# Design review: a minibinder against an actinomycete rhodanese domain

The target was a rhodanese domain-containing protein from Actinomycetes, possibly a single domain of it.

Target sequence: MPDIASVVAQARAGIVRVTADELAARLAAGAWVIDIRPVDRREAAGHIPGAVVVDRLVLEWRLDPTSAHRMRPGPALTDEVYVVCNEGYSSSLAARDLSALGFTRAGDLIDGFDGWRGAGLPVVAEPTRYVR

The 79-residue starting binder: GDEEEDEAKKAEIKKLFKKAQVLEKKAEKKLGKKFKELREIFERLKKRVEAAMEDKDADLARTITNLKMMIMLLRAALQ

Predicted complex (target, then binder):
Amino acid sequence: MPDIASVVAQARAGIVRVTADELAARLAAGAWVIDIRPVDRREAAGHIPGAVVVDRLVLEWRLDPTSAHRMRPGPALTDEVYVVCNEGYSSSLAARDLSALGFTRAGDLIDGFDGWRGAGLPVVAEPTRYVR
Amino acid sequence: GDEEEDEAKKAEIKKLFKKAQVLEKKAEKKLGKKFKELREIFERLKKRVEAAMEDKDADLARTITNLKMMIMLLRAALQ
Repeated sequence: MPDIASVVAQARAGIVRVTADELAARLAAGAWVIDIRPVDRREAAGHIPGAVVVDRLVLEWRLDPTSAHRMRPGPALTDEVYVVCNEGYSSSLAARDLSALGFTRAGDLIDGFDGWRGAGLPVVAEPTRYVR
Repeated sequence: GDEEEDEAKKAEIKKLFKKAQVLEKKAEKKLGKKFKELREIFERLKKRVEAAMEDKDADLARTITNLKMMIMLLRAALQ
């Protein structure tokens, strides 16, 4: 019988998972960081510098390079793309869905935004980019 | 942005890249072979910066953020 814990574990087996320190290095090297947190969480806690905010409900349409609704500029299917939620659970499901869409280097941040903040990495009040 | 906003961002990129280059040289001298991973990251960023300066569709704000993050990593390595 599937349950949410087993679904998350299975999703994690098929994606790249990075620590906050690893993500900072990959962001410096040009990786995409996609923040799917809802607005109330982002306003309360702040943002990862350089992260692109995309609502989870439209994530696939904004990232698919062939979609009429794609974000521009946006990641190529071969780019590293890391999804960030608050605690690192829903982001694993989102990254799995991006991997199924053809993103060969899709992954997420271990412990989510909480992990980034806990590592003492920079946080900015305003999103660097917001994609509607 | 428009042409004026893009030129301001390109000026910022040039400033940040010069700072990153100075720090990269110091880190390479201090760390020697232990600098290999950071050197690879820096070289990837350098290529992206060069491409961003030539591509009218480049996301210059993102490039600025990449450079600021690189500077942070290099400063940490020099502590």

The site comprised an alanine-rich target helix from Ala24 to Ala29, the following Gly30, Ala31 and Trp32, and neighbours including Pro49, Gly50, Glu80, Trp116 and Pro122. It offered mostly nonpolar surface and exposed backbone. The binder met it mainly with its third helix, from Arg62 to Leu73, supported by Ile41, Arg44 and Arg48 on its second.

Each variant was made from the best design so far, the incumbent, and compared with it. All structures and outcomes here were predicted by computation, and none was measured.

## 1. Positions 45, 62 and 70

Put simply, changing leucine 45 to isoleucine, arginine 62 to lysine and methionine 70 to proline made the binder stick less tightly in the prediction. Arg62 had hydrogen-bonded to the backbone of target Gly30 and Ala31 and lain against Trp32. Met70 had rested on target Ala28, which Leu45 only grazed. The variant could not be placed reliably. Proline may have disrupted the third helix, but the three effects could not be separated.

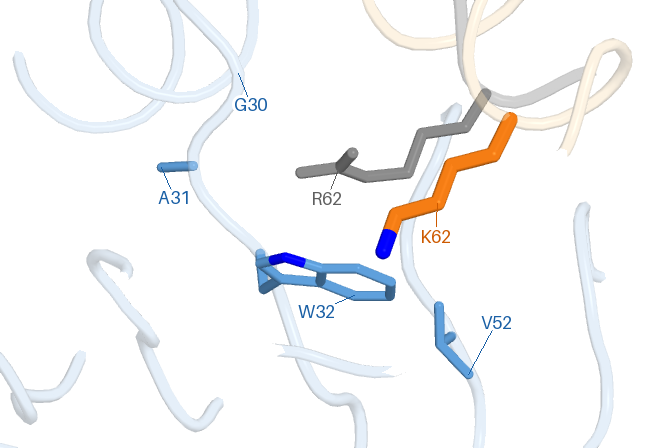
Arginine 62 to lysine, overlaid on the earlier pose near target Gly30, Ala31 and Trp32, with the old side chain gray, the new one orange and target residues blue. Only one of the repeated predictions is pictured each time, with dashes for its possible hydrogen bonds; the text follows the consensus of the predictions, so the two can differ.

## 2. Positions 45, 69 and 73

The variant combining leucine 45 to lysine, methionine 69 to tyrosine and leucine 73 to glutamine was predicted to reduce affinity. Met69 had covered target Ala24, Ala28 and Trp116, and Leu73 had met Ala24 and Ala25. No dependable arrangement emerged. Adding polar groups beside this nonpolar patch was a plausible cause, though no single substitution could be blamed.

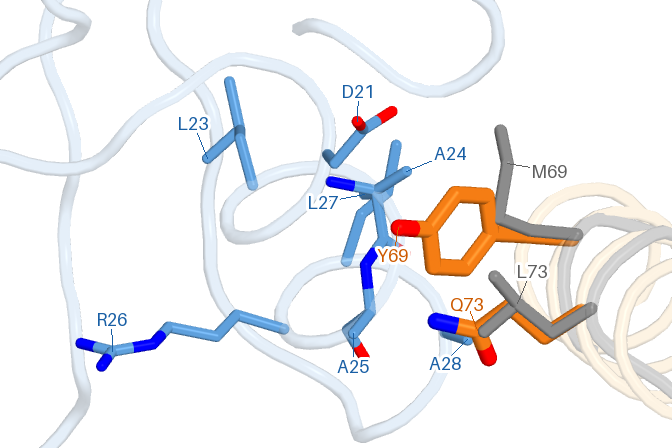
Methionine 69 to tyrosine and leucine 73 to glutamine, overlaid on the earlier pose near target Ala24, Ala25 and Ala28.

## 3. Position 57

The call for aspartate 57 to tyrosine was that predicted binding went up. Asp57, in a binder loop, had only brushed target Pro73, and tyrosine made no lasting contact, so the contacts did not explain the gain. This variant became the incumbent.

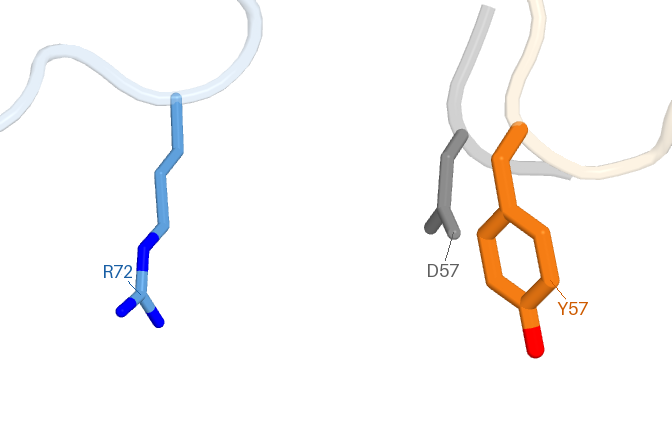
Aspartate 57 to tyrosine, with target Arg72.

## 4. Position 62

Judged against the incumbent, the arginine 62 to asparagine variant had a far looser predicted hold. Its position on the target was uncertain. Asparagine can donate hydrogen bonds, but was probably too short to reach the backbone of target Gly30 and Ala31 while covering Trp32.

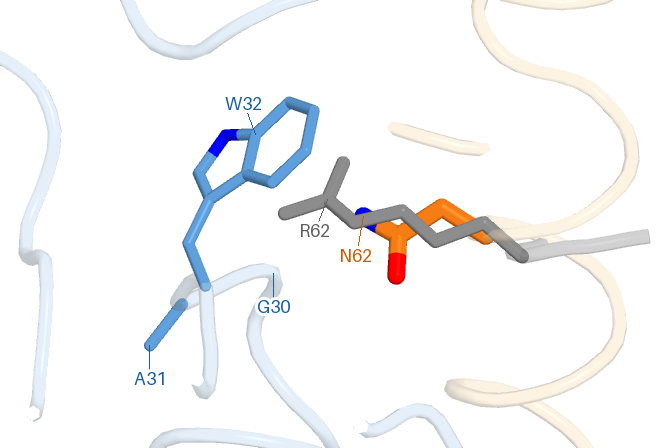
Arginine 62 to asparagine, beside target Gly30, Ala31 and Trp32.

## 5. Position 73

Leucine 73 to lysine came out far behind the incumbent in predicted binding. Leucine, late in the third helix, had covered target Ala24 and Ala25, and the variant gave no trustworthy complex. Those alanine methyl groups presumably offered little to compensate for drawing a charge out of water.

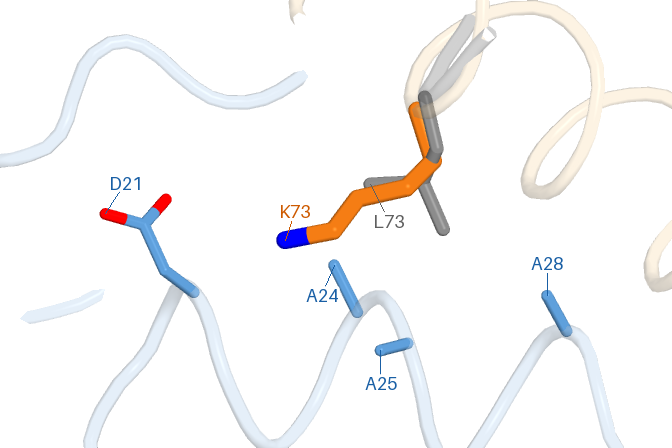
Leucine 73 to lysine, near target Asp21, Ala24, Ala25 and Ala28.

## 6. Positions 19 and 69

With lysine 19 to glutamate and methionine 69 to phenylalanine introduced, binding was predicted to improve. Phe69 kept methionine's contacts with target Ala24, Ala28, Pro49 and Trp116, and added Leu27 and Pro122. Binder Ile41 gained target Ala28, while Leu73 lost target Ala24.

Position 19, in the first helix, had no stable contact in either form. Fuller packing by the ring was therefore the likelier explanation, although it was not isolated. Both substitutions were carried forward.

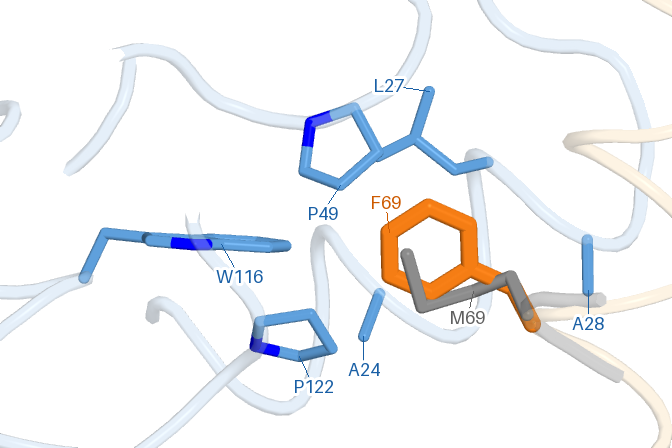
Methionine 69 to phenylalanine, among target Ala24, Leu27, Ala28, Pro49, Trp116 and Pro122.

## 7. Position 65

Threonine 65 to valine, put simply, made the modelled binder stick more tightly. Both residues sat against target Pro49 and Gly50. Valine has much the same shape with a methyl replacing the hydroxyl, which suggested that this spot preferred a nonpolar surface. Val65 was kept.

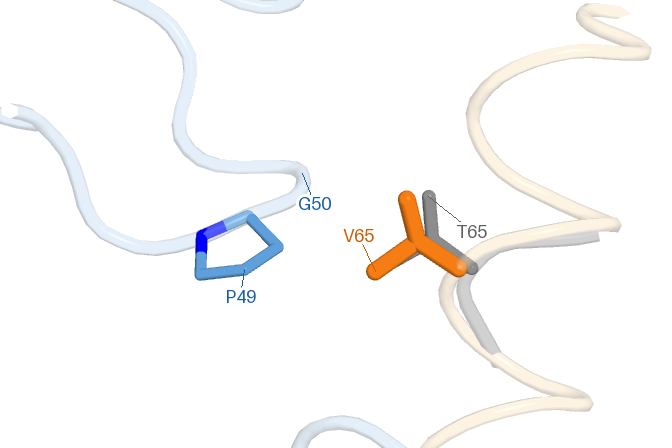
Threonine 65 to valine, beside target Pro49 and Gly50.

## 8. Position 62

For the complex, arginine 62 to glutamate was computed to be a strongly affinity-reducing change. No reliable placement was found. A carboxylate cannot donate the hydrogen bonds that arginine had made to target Gly30 and Ala31, and it may have been repelled by their carbonyl oxygens.

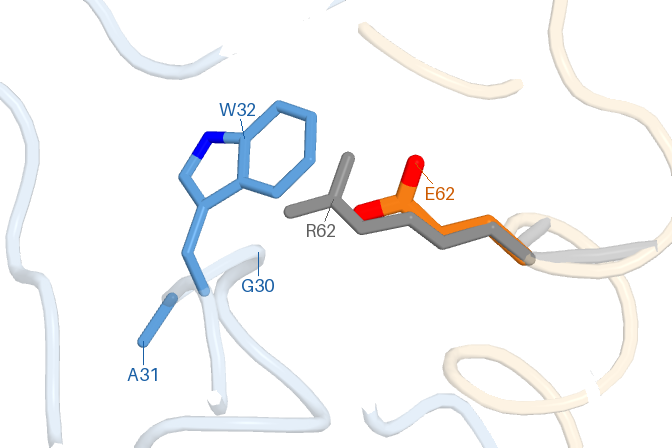
Arginine 62 to glutamate, overlaid on the earlier pose beside target Gly30, Ala31 and Trp32.

## 9. Positions 62, 65 and 66

For arginine 62 to glutamine, valine 65 to serine and asparagine 66 to serine, the call was that predicted binding fell sharply. Besides Arg62's contacts, these put at risk the packing on target Pro49 and Gly50 and Asn66's hydrogen bond to the backbone of target Leu27. The resulting structure was too uncertain to show which survived.

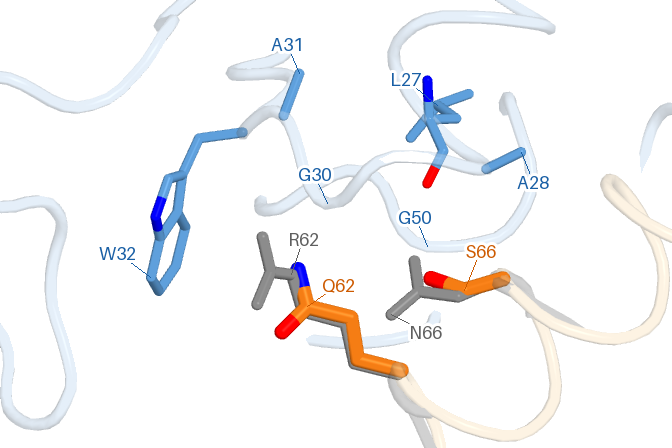
Arginine 62 to glutamine and asparagine 66 to serine, overlaid on the earlier pose near target Leu27, Gly30, Ala31 and Trp32.

## 10. Position 62

Against the incumbent, the arginine 62 to lysine variant's modelled hold was far looser. Lysine still lay against target Trp32 and bonded to the Gly30 backbone, but lost the bond to Ala31. Positive charge alone was apparently insufficient: arginine's broad guanidinium group could bridge two backbone acceptors where lysine's amine reached one.

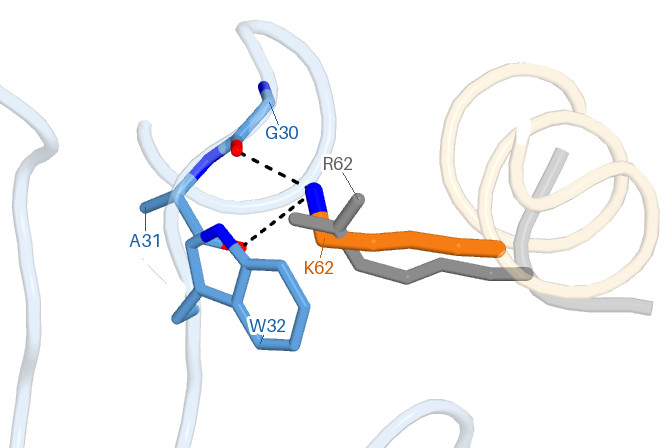
Arginine 62 to lysine, beside target Gly30, Ala31 and Trp32.

## 11. Positions 66, 69 and 72

Together, asparagine 66 to threonine, phenylalanine 69 to asparagine and methionine 72 to arginine were predicted to fall behind the incumbent. Thr66 lost the hydrogen bond to target Leu27. Asn69 kept target Leu27 and Ala28 and bonded to the Pro49 backbone, but gave up Ala24, Trp116 and Pro122. Arg72 stayed on target Pro122 and traded Leu121 for Pro49.

Elsewhere, binder Val65 exchanged target Pro49 for Thr128, and Arg44 gained contact with target Ala29 and a salt bridge to Glu80. The new interactions seemingly did not repay those lost.

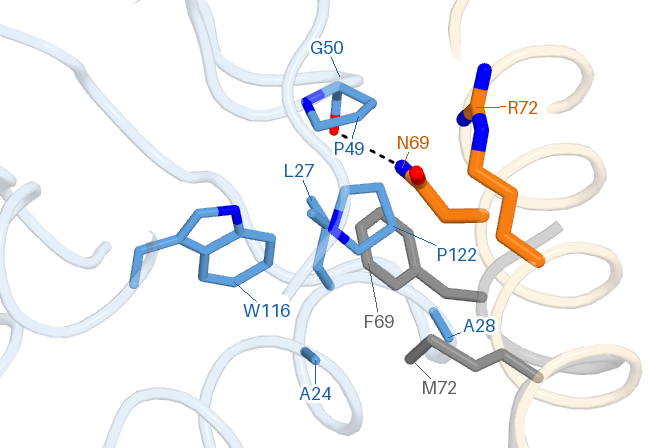
Phenylalanine 69 to asparagine and methionine 72 to arginine, near target Leu27, Ala28, Pro49, Trp116 and Pro122.

## 12. Positions 53, 62 and 65

Introducing methionine 53 to leucine, arginine 62 to alanine and valine 65 to alanine greatly weakened predicted binding. Met53, in the second helix, had made no consistent contact, whereas both alanines cut back interface side chains. The variant found no convincing position. Losing Arg62 might have been enough, so little could be inferred about the other two.

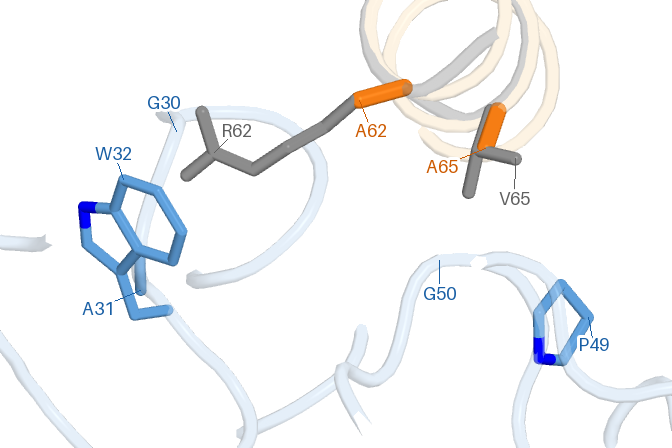
Valine 65 to alanine and arginine 62 to alanine, overlaid on the earlier pose near target Gly30, Trp32, Pro49 and Gly50.

## 13. Positions 15, 57 and 65

In short, lysine 15 to arginine, tyrosine 57 to glutamate and valine 65 to phenylalanine were predicted to make the binder stick more tightly. Phe65 retained target Pro49 and Gly50 and also reached Leu27, while positions 15 and 57 had no steady contact before or after. Binder Ile41 moved from target Ala28 to Ala25, and Leu73 from target Ala25 to Ala24. Arg44 gained the salt bridge to target Glu80, and Met72 lost target Leu121.

The larger nonpolar side chain was the most plausible contributor, but was never tried alone. All three substitutions entered the incumbent.

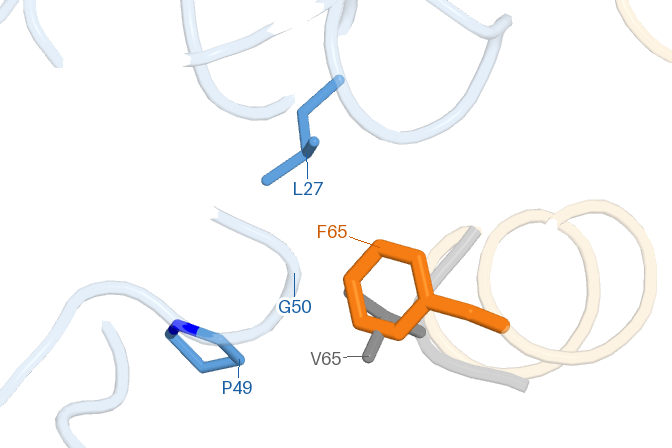
Valine 65 to phenylalanine, beside target Leu27, Pro49 and Gly50.

## 14. Position 48

The arginine 48 to lysine variant was predicted to reduce affinity severely. Arg48 had reached from the second helix to lie against target Gly30, and with lysine the complex was poorly defined. Since charge was conserved, arginine's reach or flat end may have mattered, though that contact hardly explained so large a loss.

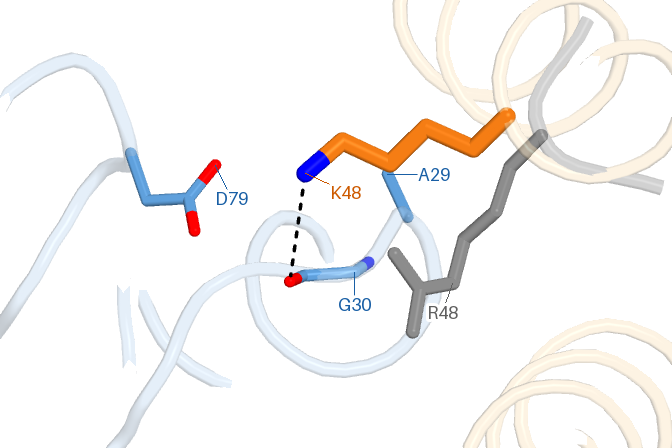
Arginine 48 to lysine, near target Ala29, Gly30 and Asp79.

## 15. Position 62

The call for arginine 62 to glutamine was a steep drop in computed binding. No secure placement emerged. Shorter and neutral, glutamine probably could not reproduce the bridge between target Gly30 and Ala31, and here it did large damage without the serines of variant 9.

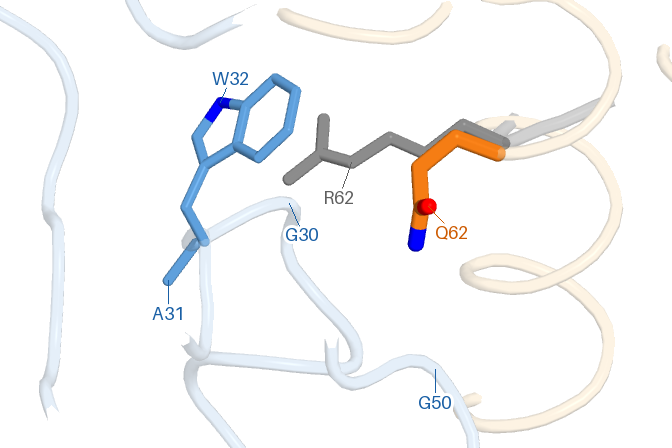
Arginine 62 to glutamine, near target Gly30, Ala31, Trp32 and Gly50.

## 16. Position 62

Compared with the incumbent, arginine 62 to leucine left a much looser predicted hold. The bound arrangement was unresolved. Leucine could in principle pack against target Trp32, but its side chain cannot form hydrogen bonds, suggesting that nonpolar bulk was not enough here.

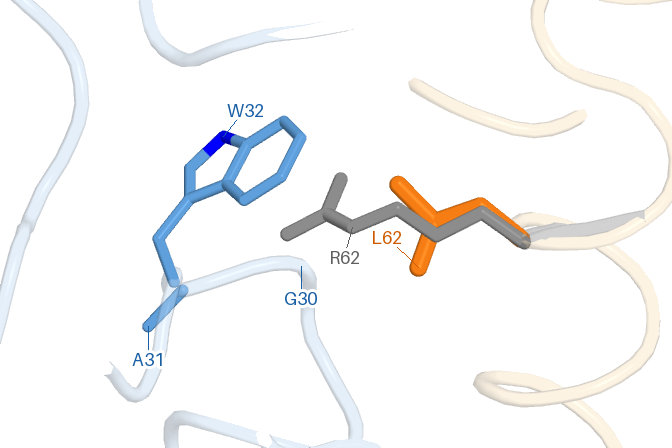
Arginine 62 to leucine, overlaid on the earlier pose beside target Gly30, Ala31 and Trp32.

## 17. Positions 65 and 66

Phenylalanine 65 to arginine with asparagine 66 to threonine finished far behind the incumbent in the prediction. The first put a charge where the ring had covered target Leu27, Pro49 and Gly50, and the second removed the amide bonded to the Leu27 backbone. The variant could not be positioned with confidence, and either or both may have been responsible.

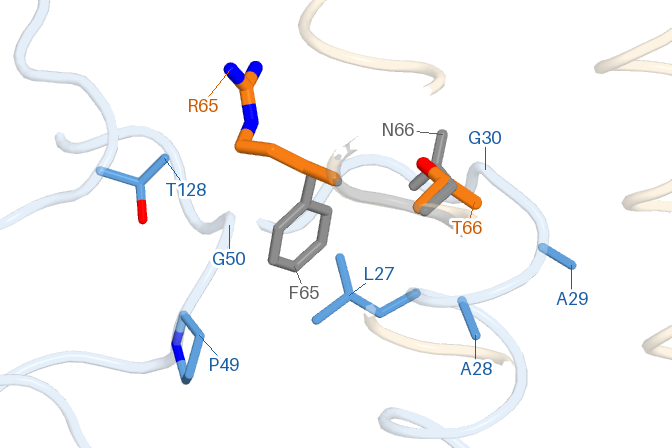
Phenylalanine 65 to arginine and asparagine 66 to threonine, overlaid on the earlier pose near target Leu27, Ala28, Pro49 and Gly50.

## 18. Position 70

When methionine 70 to arginine was introduced, modelled binding weakened. Both side chains rested on target Ala28, so no lost contact accounted for the result. Uncharged methionine was presumably the better partner for that methyl group.

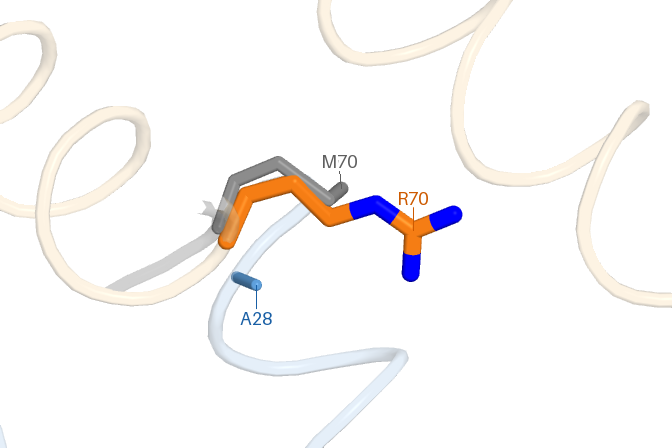
Methionine 70 to arginine, beside target Ala28.

## The resulting design and what the target wants

Variant 13 was the best design overall, with far better predicted binding than the start.

Final sequence: GDEEEDEAKKAEIKRLFKEAQVLEKKAEKKLGKKFKELREIFERLKKRVEAAMEDKEADLARTIFNLKFMIMLLRAALQ

Its net substitutions were lysine 15 to arginine, lysine 19 to glutamate, aspartate 57 to glutamate, threonine 65 to phenylalanine and methionine 69 to phenylalanine. Its interface was confidently predicted, and among these residues only the phenylalanines steadily touched the target.

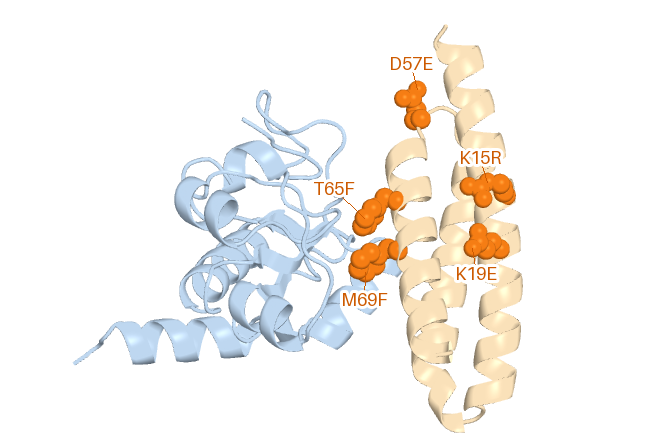
The whole final complex, with the target pale blue, the binder pale orange and side chains that differ from the start as orange spheres.

The predictions most consistently favored arginine at binder position 62, bridging the backbone of target Gly30 and Ala31 while lying against Trp32. They also favored Arg48 against target Gly30. Even lysine was a costly replacement at either position. Asn66, bonded to the backbone of target Leu27, appeared worth keeping, although it was only changed alongside other residues.

Along the rest of the third helix's binding face, the predictions favored nonpolar side chains: valine or phenylalanine at 65 over target Pro49 and Gly50, phenylalanine at 69 between the target helix, Trp116 and Pro122, methionine at 70 and leucine at 73. Support for both phenylalanines came from combined substitutions. The changes to avoid were replacing Arg48 or Arg62, placing positive charge at 70 or 73 and, less certainly, putting polar groups at 65 or 69 or proline within the helix.